Designing a nanobody against a DUF1540 protein

The starting design is a nanobody that sits against the loops of a DUF1540 domain-containing protein from Fusobacteriaceae, using all three CDRs and part of its framework. Every structure and binding effect here is computed, and none is measured.

Target sequence: MKMSQVLDCDAVNCIYNKDKKCHTLAVNIGDKEPLCDTFMTGASKGGFDDVIGGVGSCKVSECSFNKSYECMSTGVHMSIVGDHVDCKTYHKK

Starting nanobody: EVQLVESGGRLVRTGGSLRLSCAASGFISSIDAVGWFRQAPGKEREVVAAINVKIGRSWHADFVKGRFTISRDNAKNTVYLQMNSLKPEDTAVYYCAAQLSKYSVPSGSPPGYWGQGTQVTVSS

Predicted complex (target, then binder):
């Protein structure tokens, strides 16, 4: 089973973000306004240049794509909202 | 801090098997995911496999599909790479790397830690 990939993320201030792509091994989506718990700002970029991260876990049980902490979507779009990053692919059951 | 130590790399013959270990120490609760990477001489480092250490969900690069398996033993704080059906083109230094949680590192710190690598050599 393949992880649902982060197709794009507009949080260009995230240390993992290069060219609106997420260069993590995986992201964790927390509960409430489905938050990217992996989002981090800093003075320099990090991450894994040869990897595009996927949704490693998702706690948002009310999302129709969530099955046992896994995202079953074909991919997710992430967007900055204030000082947080949210999953915009979220779909309430 | 987190320290990662790879072990298990050695000379093996084509068709052989080998298990690499990545032992984590220090603030291990801060680790979200572990990946195995490799770098052959004169080539760019490439990801081999990765695992979310909290729930055990993993993925593997297509070039190792069916031959390599990443796994974890959280009781030992160790991630493994089981390598089967080894080929000469698998010869490389293998590195493990940990992606850390933002809640466990100071702001602006590097987001991950790398081991020093372990050499795998596959001969005909």

Numbering is sequential along each chain and follows no antibody scheme. The binder's Ala33, Phe37 and Ala50 gather around target Leu25, while its Phe37, Ala97 and Trp114 meet target Phe48. CDR2 reaches target Met3, Asn28, Ser57 and Glu70. Each step makes one mutation in the baseline, the best design so far.

1. Problem: Ala98 in CDR3 only grazes target Phe48. What does A98R do? Solution: Predicted binding is essentially unchanged, and alanine stays. Despite its length, arginine makes the same marginal contact.

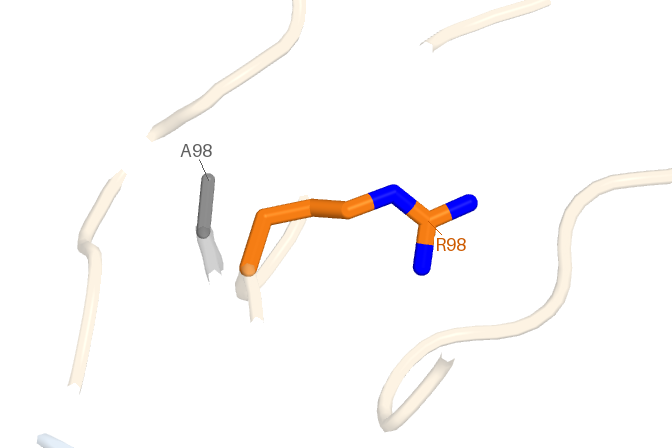
A98R, with no target residue near enough to draw; close-ups show old side chains in gray, new ones in orange and target residues in blue. In every panel, a dashed line is a polar contact in that particular model; the text counts only contacts that most of the models share.

2. Problem: Gly35 in CDR1 brushes target Leu25. How does G35I fare? Solution: The modelled interaction gets much weaker, so glycine remains. No reliable pose emerges to show why, though a branched side chain may not fit here.

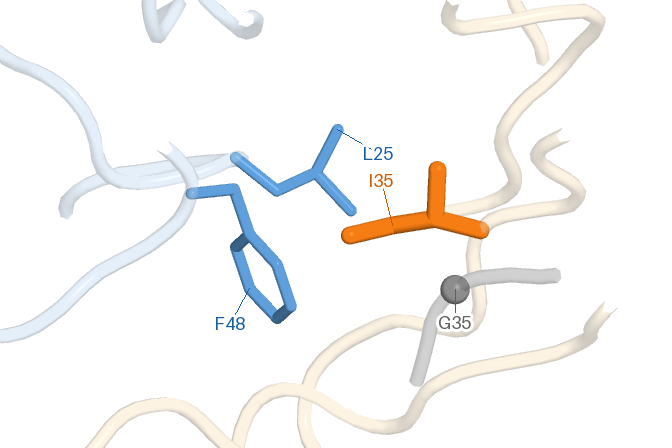
G35I with target Leu25 and Phe48.

3. Problem: Ile55 in CDR2 rests against target Ser57. What follows from I55E? Solution: The predicted effect is about neutral, and the baseline stands. Glutamate only skims target Ser57 and Tyr69, suggesting that isoleucine's contact contributes little at this stage.

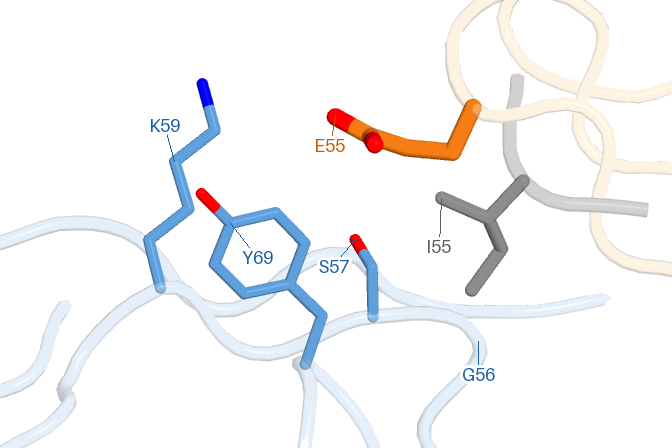
I55E with target Gly56, Ser57, Lys59 and Tyr69.

4. Problem: Val34 in CDR1 has faint contact with target Leu25. What about V34M? Solution: Expected affinity holds steady, and valine is retained. Methionine is just as peripheral. Binder Lys102 gains a hydrogen bond to the backbone of target Asp37, without evident benefit.

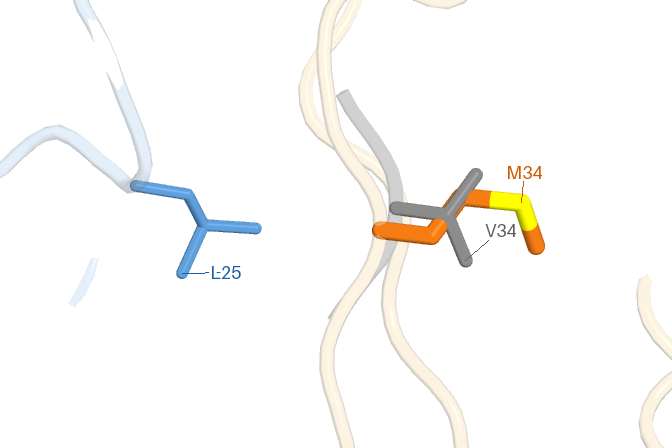
V34M with target Leu25.

5. Problem: Asp32 in CDR1 lightly touches target Asn28 and Thr38. What happens with D32T? Solution: Modelled binding stays about level, so the mutation is set aside. Threonine grazes only Asn28, and the lost negative charge appears to matter little.

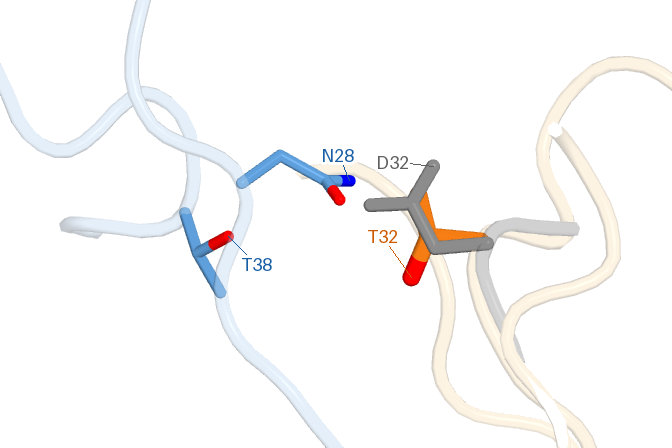
D32T with target Asn28 and Thr38.

6. Problem: Binder Gly35 still lies at the edge of target Leu25. What does G35P do? Solution: It is predicted to diminish binding sharply and is dropped. The complex cannot be placed with confidence. Proline may take up too much room or distort the backbone.

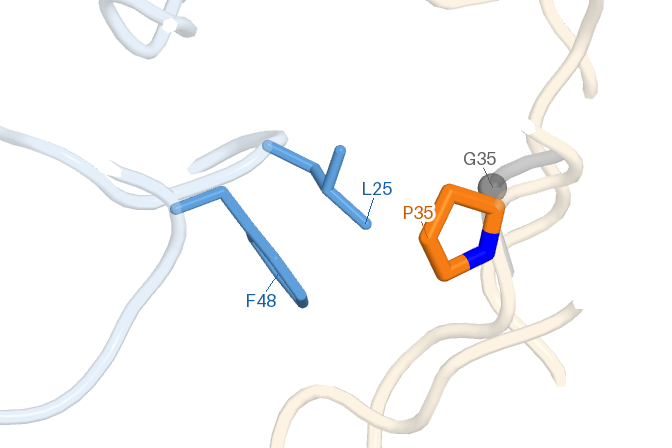
G35P with target Leu25 and Phe48.

7. Problem: Gln99 in CDR3 lies against target Thr24, Leu25 and Phe48, and hydrogen-bonds to the backbone of Leu25 and Ala26. How does Q99E compare? Solution: Little changes in predicted affinity, and glutamine stays. Glutamate keeps the packing and the Leu25 bond but loses the Ala26 bond. Its nearly identical shape probably preserves the fit.

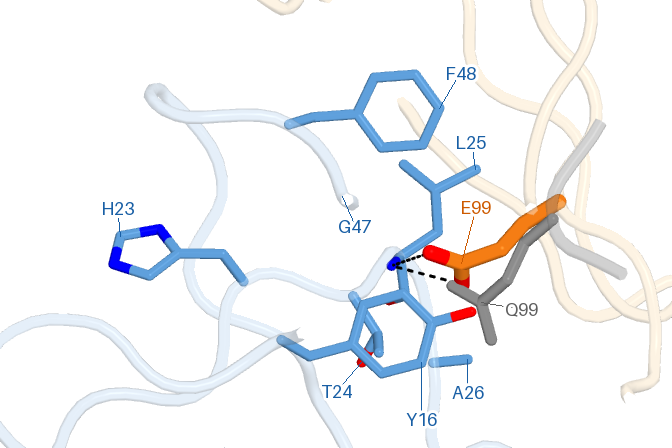
Q99E with target residues including Thr24, Leu25, Ala26 and Phe48.

8. Problem: Ser101 in CDR3 just reaches target Met40. What comes of S101D? Solution: The predicted effect is negligible, leaving the baseline as it is. Aspartate has the same glancing contact, so its charge probably finds no partner.

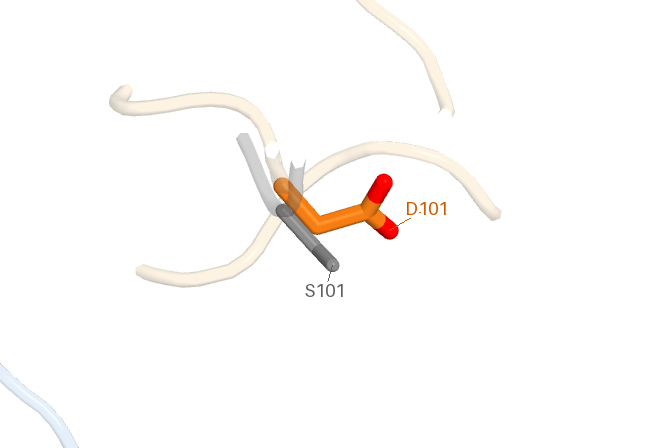
S101D, with no target residue close enough to show.

9. Problem: Asn52 in CDR2 hydrogen-bonds to target Asn28. What does N52H do? Solution: It is predicted to strengthen binding and enters the baseline. Histidine keeps the bond and also leans on target Gly56. Elsewhere, binder Phe37 meets target Asp50, binder Ile55 meets target Tyr69, and binder Lys102 bonds to the backbone of target Asp37. The polar ring plausibly adds packing without sacrificing hydrogen bonding, though those other contacts may contribute.

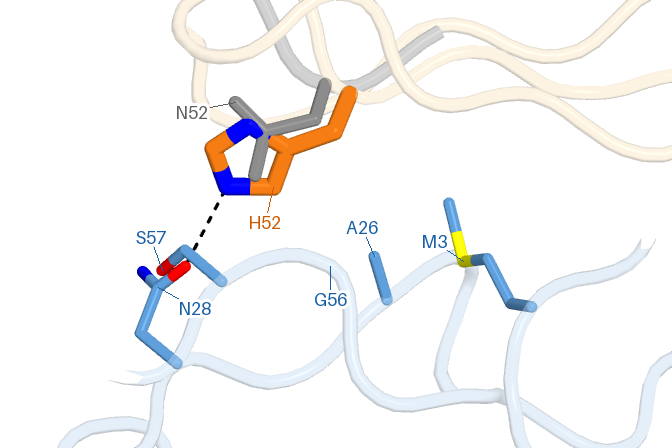
N52H with target residues including Asn28, Gly56 and Ser57.

10. Problem: In this baseline, binder Gly35 again brushes target Leu25. What about G35Y? Solution: The predicted effect is strongly negative, and glycine is kept. Tyrosine reaches target Phe48, but the pose shifts. Binder Ala33 and Phe37 lose target Leu25, and Phe37 also loses target Asp50, while binder Ile55 gains target Gly56. The ring seems to wedge the binder away from Leu25.

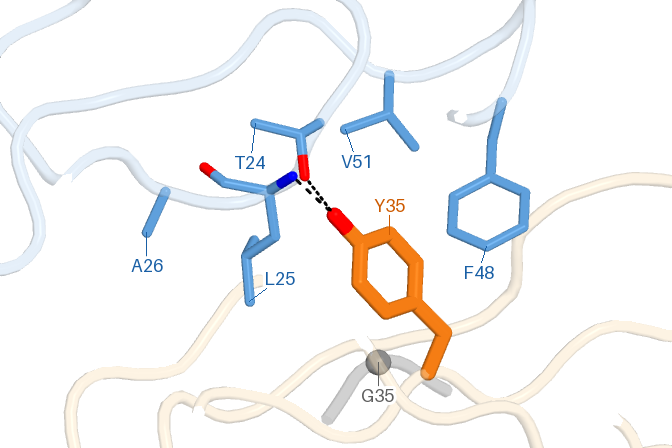
G35Y with target residues including Leu25, Phe48 and Val51.

11. Problem: Arg57 in CDR2 contacts target Met3 and Glu70, forming a salt bridge with the latter. How does R57Y fare? Solution: It is expected to reduce affinity, so arginine remains. Tyrosine touches target Met1, Met3 and Glu70 and hydrogen-bonds to Glu70, while binder Phe37 loses target Asp50. A neutral hydroxyl is probably a poorer partner for the glutamate than a positive charge.

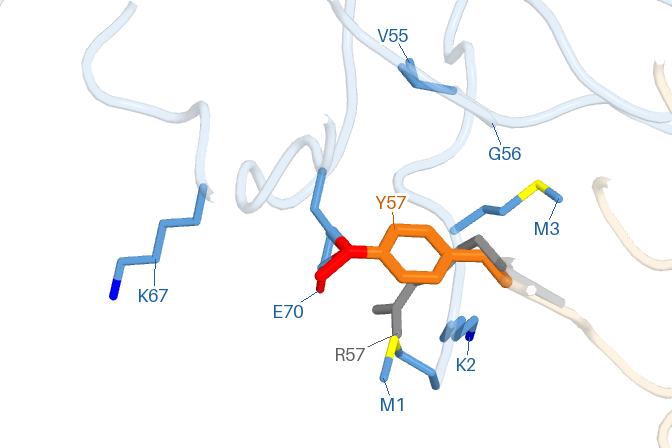
R57Y with target residues including Met1, Met3 and Glu70.

12. Problem: Gly112 in CDR3 has no lasting contact with the target. What follows from G112V? Solution: The modelled interaction gets stronger, and the baseline becomes N52H+G112V. Valine settles against target Phe48, likely covering more of that hydrophobic ring from a spot where glycine offers no side chain.

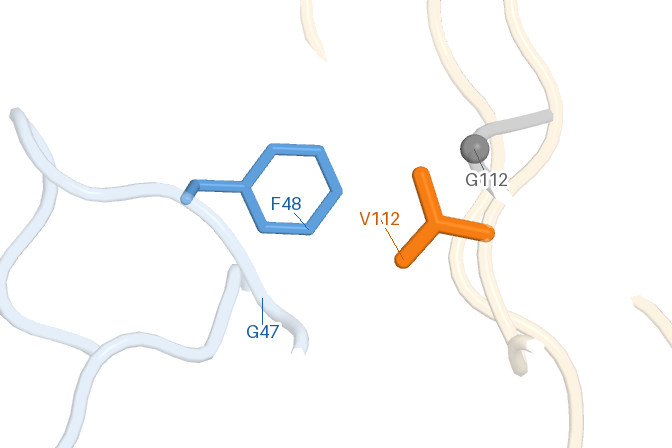
G112V with target Gly47 and Phe48, the old binder laid onto the new pose.

13. Problem: Binder Gly35 remains in slight contact with target Leu25. What happens with G35L? Solution: It is predicted to weaken binding greatly and is discarded. There is no dependable pose to inspect, but crowding would fit this result and those for isoleucine, proline and tyrosine.

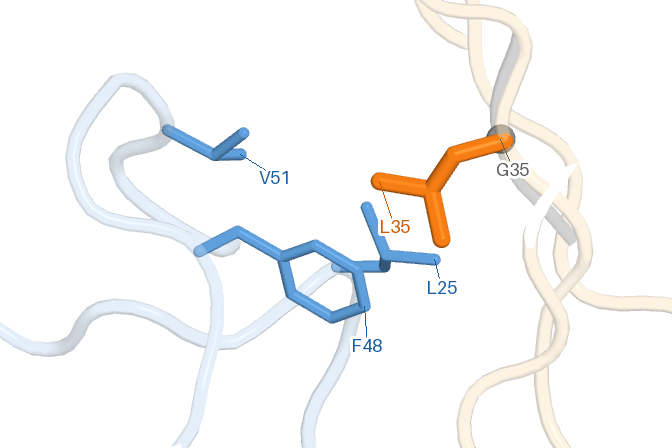
G35L laid onto the earlier design's pose, with target Leu25, Phe48 and Val51.

14. Problem: Binder Gln99 still nestles among target Thr24, Leu25 and Phe48, bonded to the backbone of Leu25 and Ala26. What does Q99W do? Solution: Expected affinity falls steeply, and glutamine stays. No trustworthy pose is found. Since glutamate is tolerated, the likely difficulty is fitting a bulky indole into a site suited to a slender polar side chain.

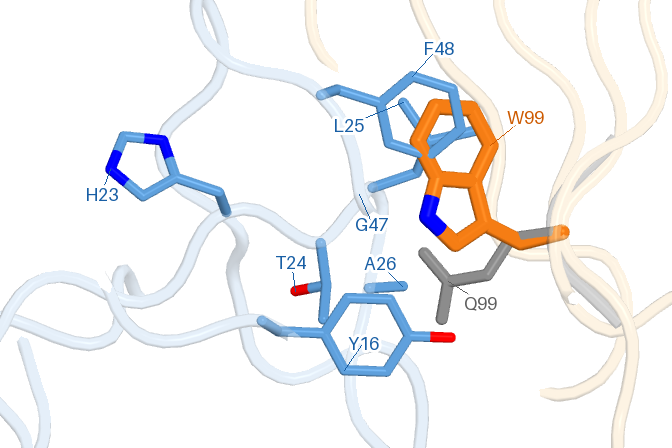
Q99W laid onto the earlier design's pose, with target residues including Thr24, Leu25, Ala26 and Phe48.

15. Problem: Binder Ile55 now rests against target Ser57, Tyr69 and Glu70. How does I55F compare? Solution: It is predicted to boost binding and joins the baseline. Phenylalanine keeps Ser57 and Tyr69 but gives up Glu70, so the contacts alone do not explain the gain. Its flat ring may fit better against the aromatic Tyr69.

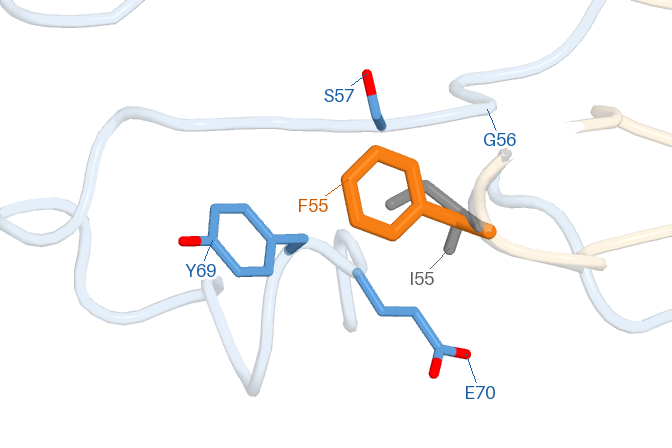
I55F with target Gly56, Ser57, Tyr69 and Glu70.

16. Problem: Binder Phe55 lies against target Ser57 and Tyr69. What comes of F55Y? Solution: The modelled interaction is about as strong as before, and phenylalanine is retained. Tyrosine touches the same residues, suggesting that the ring does the work and the hydroxyl adds little.

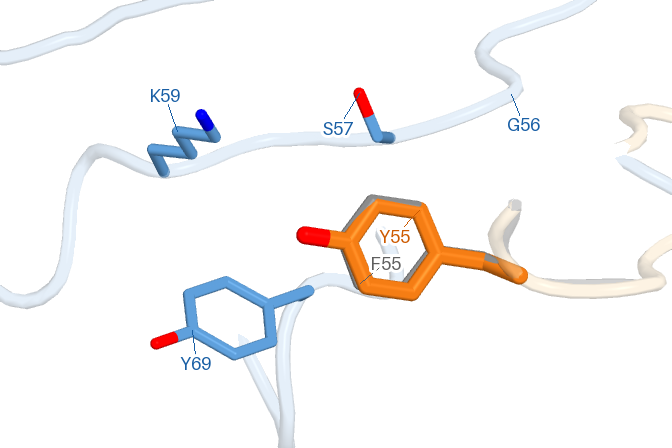
F55Y with target Gly56, Ser57, Lys59 and Tyr69.

The best design is N52H+G112V+I55F. It has a confidently modelled interface and is predicted to bind far better than the starting nanobody.

Final sequence: EVQLVESGGRLVRTGGSLRLSCAASGFISSIDAVGWFRQAPGKEREVVAAIHVKFGRSWHADFVKGRFTISRDNAKNTVYLQMNSLKPEDTAVYYCAAQLSKYSVPSGSPPVYWGQGTQVTVSS

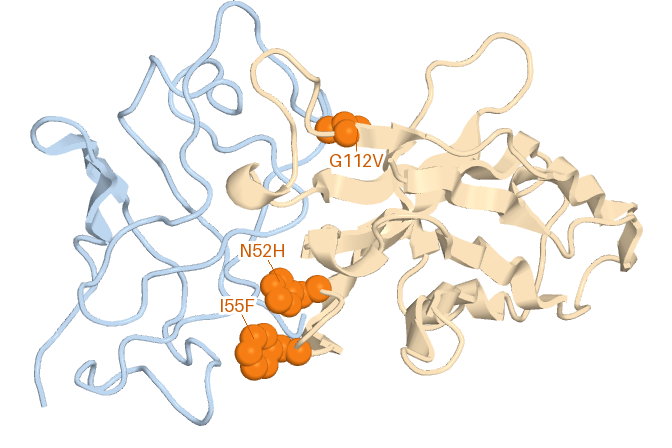
The whole final complex, with the target pale blue, the binder pale orange and the side chains changed by N52H+G112V+I55F as orange spheres.

What does this target want from a binder? The predictions favor close hydrophobic cover of target Leu25, Phe48 and Val51, supplied by binder Ala33, Phe37, Val47, Ala50, Trp59, Ala97 and Trp114 and extended by valine at 112. Beside this patch, they favor a slender polar side chain at binder position 99 that can hydrogen-bond to the target backbone. In CDR2, they favor histidine at 52 for target Asn28 and Gly56, an aromatic ring at 55 for target Ser57 and Tyr69, and positively charged arginine at 57 for target Glu70. In the final model, binder Lys102 and Tyr103 add hydrogen bonds around target Asp37.

The mutations tried at binder positions 32, 34, 98 and 101 make little predicted difference. The predictions argue against replacing binder Gly35, putting a bulky ring at 99, or trading the salt bridge at 57 for a neutral contact.